Substitutions in a minibinder against a Nitrospira SCO family protein

The starting design is a 63-residue minibinder that lays two helices against an SCO family protein from Nitrospira sp. Every structure and binding outcome here comes from computation, not from experiment.

Target sequence: MISSLFRLGFAFLIMSGGLSAVAEAATPVIPDVQVIDQDGVSYRLYSDLIKGKTVAITFLYTSCKTSCPAMTGLFGAVQHKLQGDAHLPVTLLSISVDPVTDRPAQLKAVANKFGAKPGWYFVTGSSPDVTRVLAAFDAKSPQRSDHPSVILVGNDATGQWARYFGLASVLTVMELIDSVNGSSSLRVPSTPD

Starting design: SNYLDDDMRRVLRPLAEDIRDELAENGDDPDLRREEVAFFLAFAAENGYTEDEAREILREVFQ

Backbone model:
């Protein structure tokens, strides 16, 4: 079956500058659960934060000692680059996988440490809702200590999603964003005849 | 220009501070130090820092 399912990342050989995403992500069906950000503001996850937008998503818990701070810092650098004129608006999401421990105040402390600006949401929710969110992003399996090692980037308007596992660079994340935005938008343009 | 400018220093310095604080809270456990420093160096290298540059950040913070 070569339908749209397999185009989701099947056979995606990384060809270009060597840092292209290994992008294989099914279009997620995102539950529209209520989440609360680092400022205590409530949102509906899909309707308010993702629908029709380009998003980059990581997972964290605030007691995480190494990889969560590194991934959060990486998103901080990405956010700063995105404030340049060259990119379409991108929403950054850092989703807590430990909603019992991670309250808005804990999320705010992390956001402040890494200089988060508007457009980057650190969110938590109820334990059942977080479980549904992790399942929708196929992130429910990693041990808590390993959750921050996955990055998801998606363009909800086109349905194009990519994911990356492992140690990432700013360049990696920027290329993922470009791949779901620039290439998709410009894919209309194939080659000239 | 390069994605690896001063933005990554703003990332790496707080990370080094977290490692320093964790080590202080755990009695400067040598196994923990080795693991955390190795992660820090690998992350910095992935983002274009040389080992010497990354170790300089650690020295500034661990002092």
């Amino acid at each position: 079956m070569i339908s749209s399912l397999f185009r989701l990342g099947f056979a995606f050989l990384i060809m270009s500058g060597g840092l292209s995403a290994v992008a294989e992500a099914a279009t997620p069906v995102i539950p529209d659960v209520q989440v609360i950000d680092q400022d205590g503001v409530s949102y509906r996850l899909y309707s308010d934060l993702i629908k029709g937008k380009t998003v980059a998503i990581t997972f964290l818990y605030t007691s995480c000692k190494t990889s969560c701070p590194a991934m959060t810092g990486l998103f901080g650098a990405v956010q700063h680059k995105l404030q340049g004129d060259a990119h379409l608006p991108v929403t950054l999401l850092s989703i807590s996988v430990d909603p019992v421990t991670d309250r808005p105040a804990q999320l705010k402390a992390v956001a402040n440490k890494f200089g988060a600006k508007p457009g980057w949401y650190f969110v938590t929710g109820s334990s059942p809702d977080v479980t549904r969110v992790l399942a929708a992003f196929d992130a429910k399996s990693p041990q808590r200590s390993d959750h921050p090692s996955v990055i998801l980037v998606g363009n909800d308007a086109t349905g194009q999603w990519a994911r990356y596992f492992g140690l990432a660079s700013v360049l990696t994340v920027m290329e993922l964003i470009d791949s779901v935005n620039g290439s998709s938008s410009l894919r209309v343009p194939s080659t000239p005849d | 220009s390069n994605y690896l400018d001063d933005d990554m220093r703003r990332v790496l310095r707080p990370l080094a501070e977290d490692i320093r604080d964790e080590l202080a809270e755990n009695g400067d456990d040598p196994d923990l130090r080795r693991e955390e420093v190795a992660f820090f160096l690998a992350f910095a290298a992935e983002n274009g820092y040389t080992e010497d540059e990354a170790r300089e950040i650690l020295r500034e913070v661990f002092q």

Binder helix 1 runs past target residues Pro69 to His80 and reaches Lys65, Lys113 and Phe114. Helix 2 covers target Thr66, Ser67, Ala70 and Leu74, and the loop from Leu167 to Val170. Throughout, residues numbered 63 or below are the binder's, and higher numbers are the target's. The starting design is the first lead.

The first variant is D5P+V11K+E36I. Asp5 has no steady target contact, Val11 rests on Gly73, and Glu36 touches Thr66. The variant looks like a far worse binder than the current lead in the prediction. No reliable pose emerges. A charged lysine may fit poorly against the helix surface at Gly73, but the three substitutions cannot be separated.

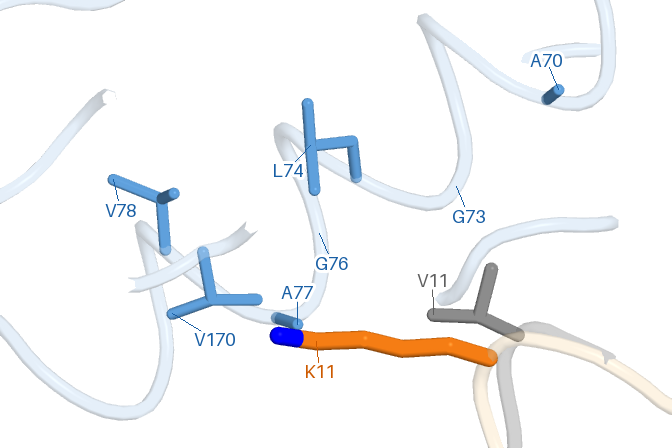
V11K near target Gly73, Leu74 and Ala77, with the variant laid onto the earlier pose, the old side chain gray, the new one orange and target residues blue. Throughout, dashed lines are the polar contacts of just the one model drawn; the text goes by what most predictions agree on, which may be fewer bonds.

D7F+E46D replaces Asp7, which touches Ala77 and hydrogen bonds to His80, and Glu46, which lies along Leu167 to Ser169. Once both are made, the predicted interaction is undermined. The binder's placement becomes uncertain. Phenylalanine cannot keep that hydrogen bond and aspartate has less reach than glutamate, so either could contribute.

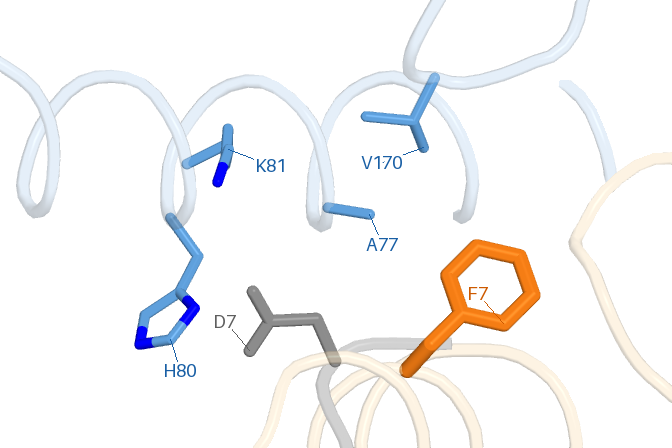
D7F beside target Ala77, His80 and Lys81.

D18M replaces an aspartate that forms a salt bridge with Lys113. In terms of predicted binding, it is neither a gain nor a loss, and the lead stays. Met18 lies against Pro69, Lys113 and Phe114, so added nonpolar contact may offset the lost charge pair.

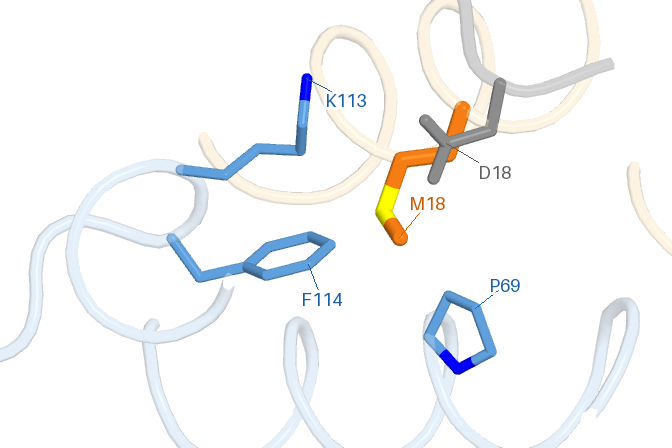
D18M with target Pro69, Lys113 and Phe114.

E22L+F43E changes Glu22, which touches Lys65, and Phe43, which covers Ala70, Leu74 and Leu167. In this variant, modelled recognition of the target is much poorer than in the current lead. It has no dependable pose. Burying a charge in that nonpolar patch is probably costly, although removing the acid beside Lys65 may also matter.

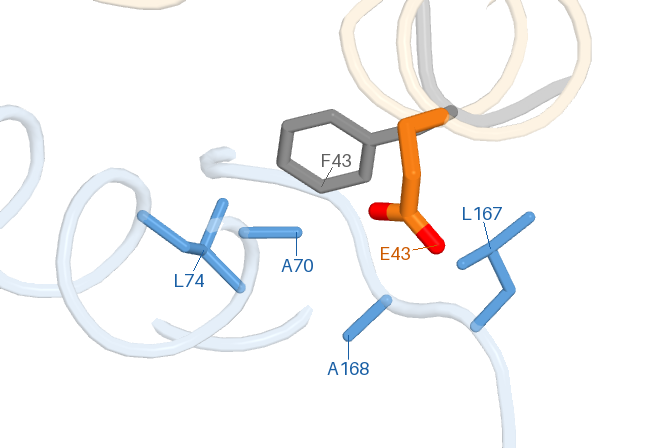
F43E near target Ala70, Leu74 and Leu167, with the variant laid onto the earlier pose.

I19Y+E46V alters Ile19, which makes no steady contact, and Glu46 on the Leu167 loop. The variant looks like a better binder by prediction and becomes the current lead. Tyr19 hydrogen bonds to the Thr66 backbone and packs against Thr66 and Pro69, while Val46 touches Leu167. The pose shifts, with Arg10 taking over the His80 hydrogen bond from Asp7 and Leu32 reaching Lys65. Both the new tyrosine contacts and a nonpolar neighbor for Leu167 could help.

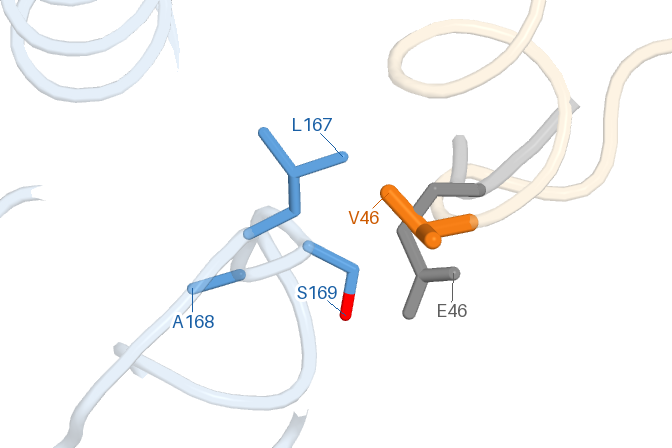
E46V beside target Leu167, Ala168 and Ser169.

E22M replaces the glutamate against Lys65. Once it is made, the computed interaction is severely undermined. Met22 still touches Lys65, but the pose moves, Asp18 and Tyr19 leave Pro69, and Leu32 leaves Lys65. A negative charge here may help hold this end of the helix in place.

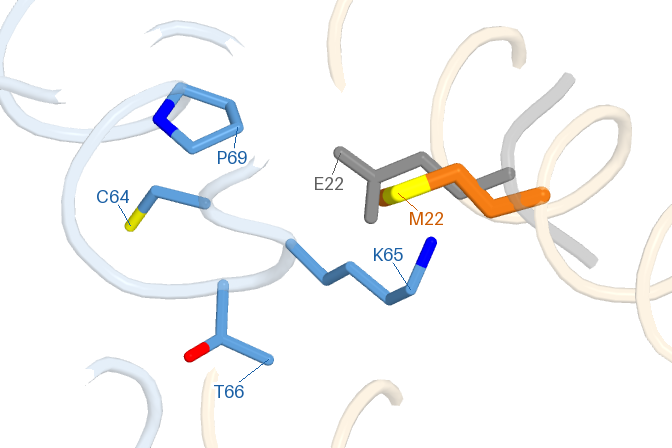
E22M near target Lys65, Thr66 and Pro69.

E22D shortens the same Lys65-facing side chain. For predicted binding, it is level with the current lead and is not kept. Asp22 forms a salt bridge with Lys65, suggesting that charge matters more than length here.

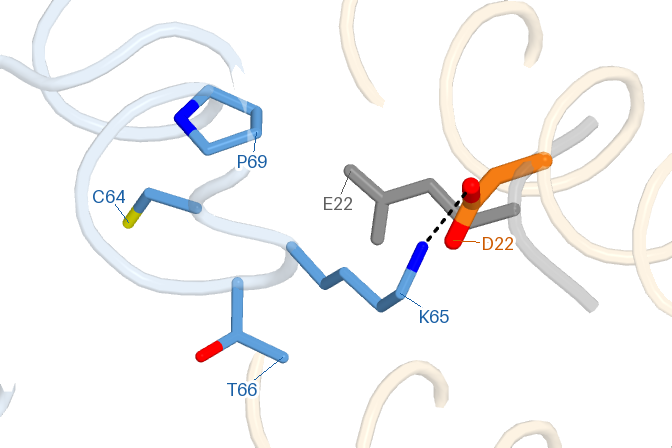
E22D near target Lys65, Thr66 and Pro69.

Y3H+E22P pairs a change at Tyr3, now without steady contact, with another at Glu22 beside Lys65. Predicted recognition is far poorer than in the current lead. Neither new residue holds a target contact, and Tyr19 loses its hydrogen bond and its contact with Pro69. Proline is the likelier cause, since it removes the charge and can distort a helix.

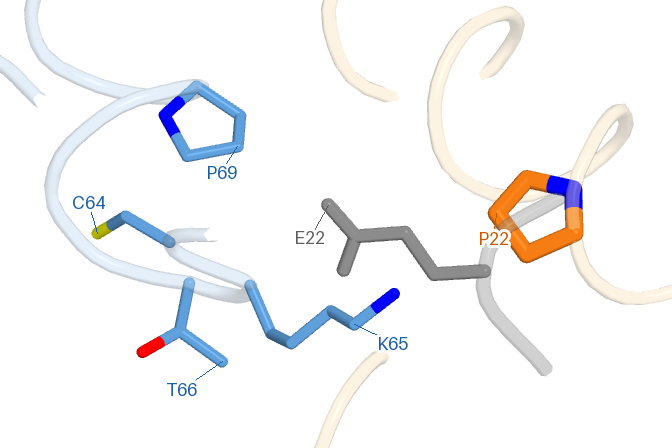
E22P near target Lys65, Thr66 and Pro69.

Y19S removes the ring that lies on Thr66 and Pro69 and bonds to the Thr66 backbone. The variant looks like a much worse binder in the model. Ser19 makes no steady contact, and a new hydrogen bond from Glu36 to Thr66 does not compensate. Serine has a hydroxyl but apparently lacks the reach and bulk that tyrosine supplies in this lead.

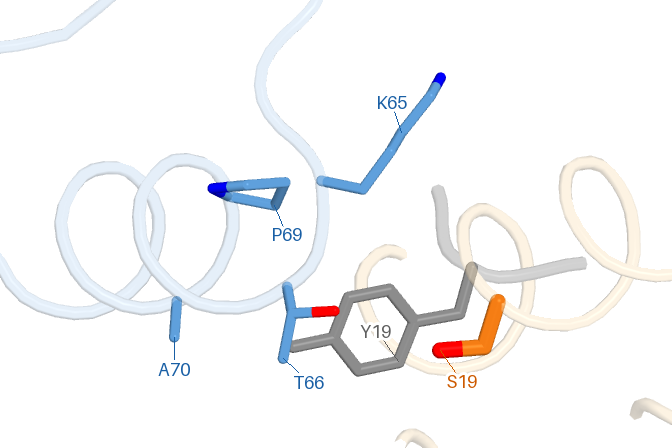
Y19S near target Thr66 and Pro69.

L15F enlarges the leucine sitting on Pro69 and Ala70. With it, the predicted interaction is sharply weakened. Phe15 touches the same pair, but Tyr19 loses all its target contacts. The larger ring probably crowds its neighbor, one helical turn away, off the surface.

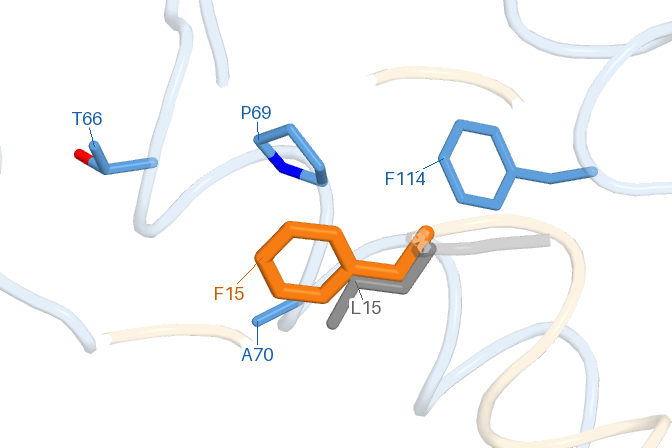
L15F with target Thr66, Pro69, Ala70 and Phe114.

L15Y+E22K+E35D changes Leu15 on Pro69 and Ala70, Glu22 on Lys65, and Glu35 on Thr66. In terms of predicted binding, it is a large step backward. The model cannot place the binder with confidence. Another ring at position 15 and a positive charge facing Lys65 are both plausible causes.

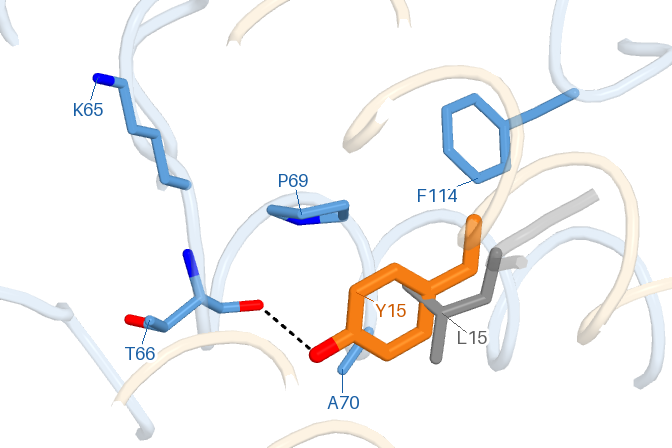
L15Y with target Pro69, Ala70 and Phe114.

P14I replaces a proline in helix 1 that touches Phe114. Modelled recognition is improved, and this variant becomes the current lead. Ile14 contacts both Lys113 and Phe114, and the pose shifts so that Asp7 regains His80 from Arg10. A larger nonpolar side chain likely covers this patch better, and removing proline may regularize the helix.

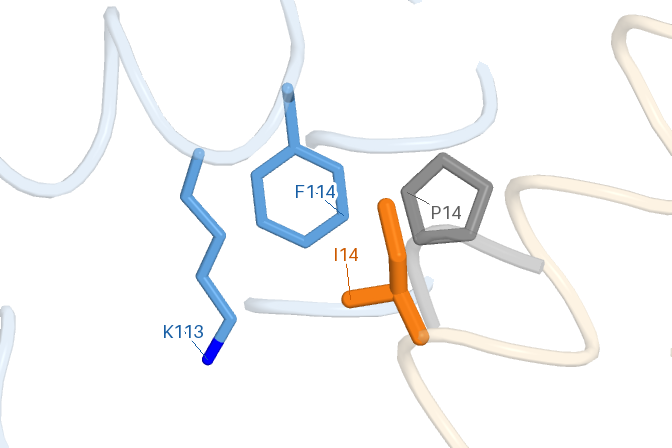
P14I against target Lys113 and Phe114.

E36R+V37E+N47Q changes Glu36, which only grazes Thr66, Val37, which has no steady contact, and Asn47, which hydrogen bonds to the backbone of Ala168 and Val170. The variant looks like a better binder by computation and takes over as the current lead. Arg36 settles against Thr66, Glu37 makes no steady contact, and Gln47 keeps both hydrogen bonds while touching Ser169. The contacts change little and do not show which substitution helps.

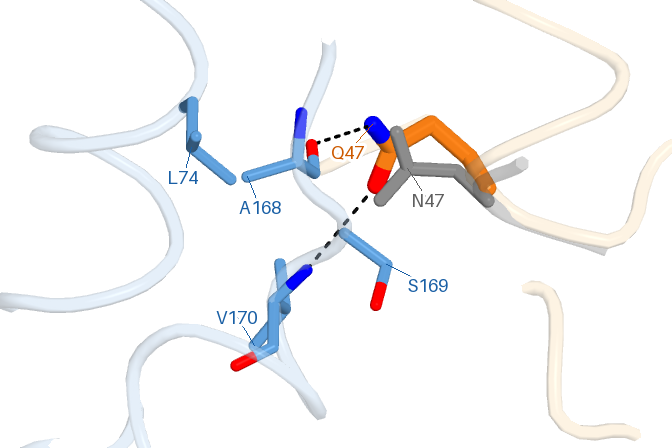
N47Q beside target Ala168, Ser169 and Val170.

F43M+Q47F replaces the ring on Ala70 and Leu167 and the amide bonded to the target loop. Once both are made, the predicted interaction is greatly undermined. Met43 keeps the same partners, while Phe47 turns to Leu74 and Leu167, and Met8 moves from Leu74 to Val170. Losing the backbone hydrogen bonds is a likely cost, though the missing ring at position 43 may add to it.

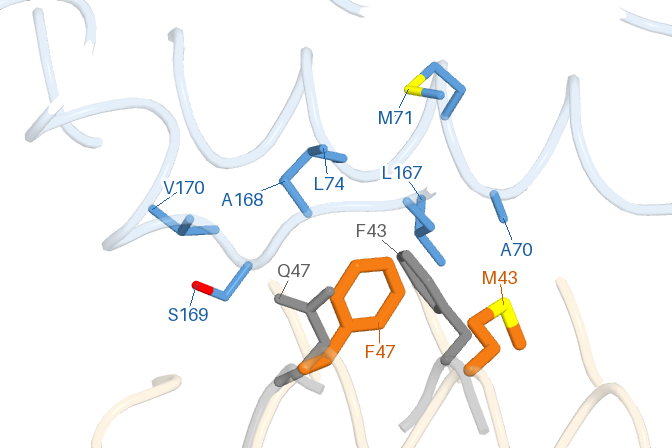
Q47F and F43M near target Ala70, Leu74 and the Leu167 to Val170 loop.

D7Q+V11L+F39N changes Asp7 on Ala77 and His80, Val11 on Gly73, and Phe39, which spans Thr66, Ser67, Ala70 and Leu167. For predicted binding, it is a major step back from the current lead. Gln7 touches His80 without a hydrogen bond, Leu11 reaches Phe114 as well as Gly73, and Asn39 has no steady contact. Losing the broad cover of Phe39 seems the largest cost, but it is not tested alone.

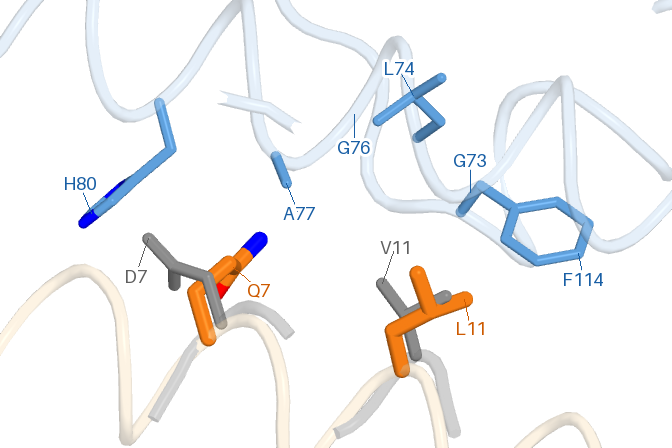
D7Q and V11L near target Gly73, Ala77, His80 and Phe114.

A42K lengthens an alanine that just brushes Leu167. Predicted recognition is about equal to that of the current lead, which stays. Lys42 lies against Leu167, probably too near the edge of the interface to add much.

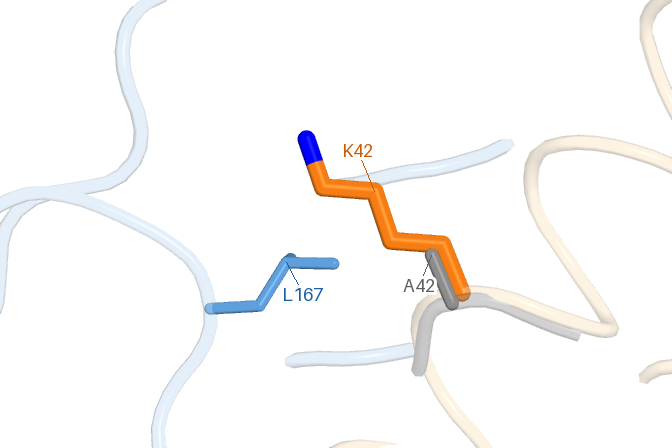
A42K beside target Leu167.

Y3E+D18M changes Tyr3, still without steady contact, and Asp18, paired with Lys113. The variant looks like neither a better nor a worse binder in the prediction and is not kept. Glu3 makes no steady contact, and Met18 touches Pro69 and Lys113, again seeming to trade a salt bridge evenly for packing.

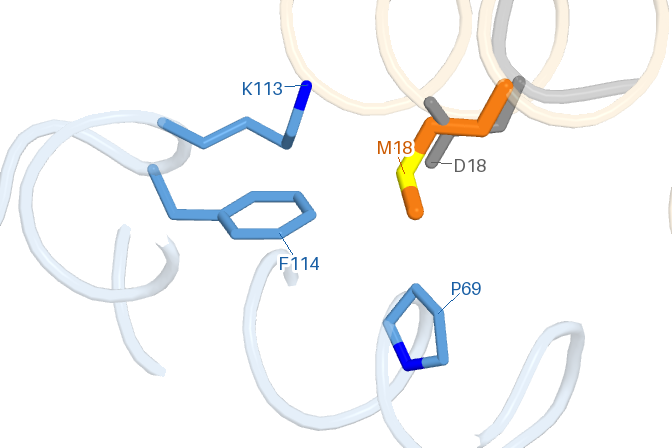
D18M with target Pro69, Lys113 and Phe114.

L4I alters a loop residue with no steady target contact. Once it is made, the computed interaction is preserved, and the lead is unchanged. Ile4 also stays clear of the target, which likely explains the tie.

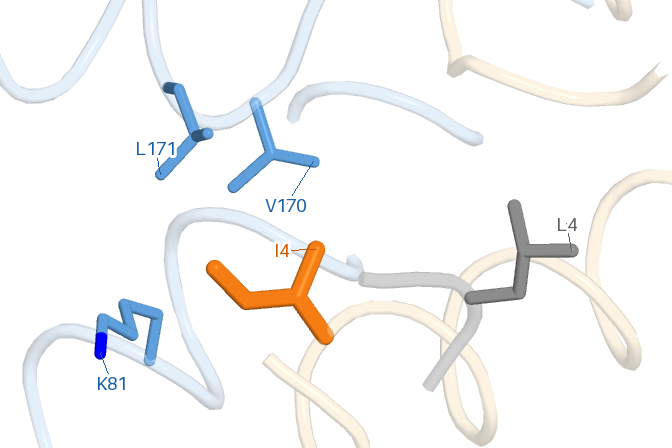
L4I near target Lys81, Val170 and Leu171, with the old binder laid onto the new pose.

The best design overall carries P14I+I19Y+E36R+V37E+E46V+N47Q. It is predicted to bind far better than the start, with a confidently modelled interface.

Final design: SNYLDDDMRRVLRILAEDYRDELAENGDDPDLRREREAFFLAFAAVQGYTEDEAREILREVFQ

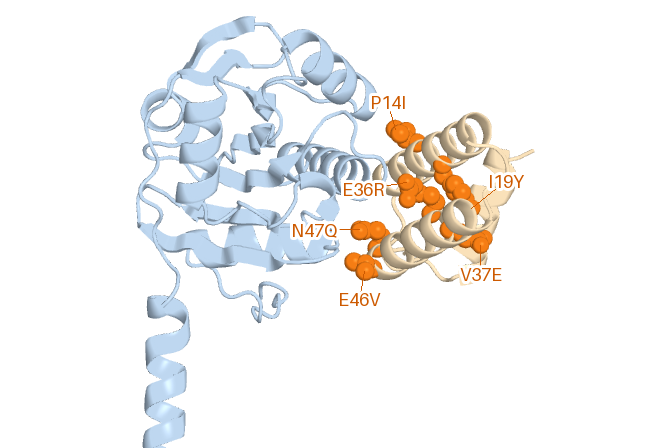
The final complex, with the target pale blue, the binder pale orange and side chains that differ from the start as orange spheres.

The predictions favor a nonpolar center on this target: Phe39 and Phe43 over Ala70 and Leu167, Leu15 on Pro69 and Ala70, Val11 on Gly73, Met8 on Leu74, and isoleucine rather than proline at position 14 against Lys113 and Phe114. Val46 and Arg36 border it, though each was introduced alongside other substitutions. Tyr19 matters in an intermediate lead, but is not a steady contact in the final model.

Around that center, the favored designs keep an acid at position 22 facing Lys65, an amide at 47 for the Ala168 and Val170 backbone, and Asp7 by His80. Position 18 accepts aspartate or methionine, and positions 3, 4 and 42 tolerate some change. The predictions argue against a ring at 15, serine at 19 and loss of the acid at 22. Less firmly, because the evidence comes from combined substitutions, they also disfavor polar or charged residues at 11, 39 and 43, and a ring at 47.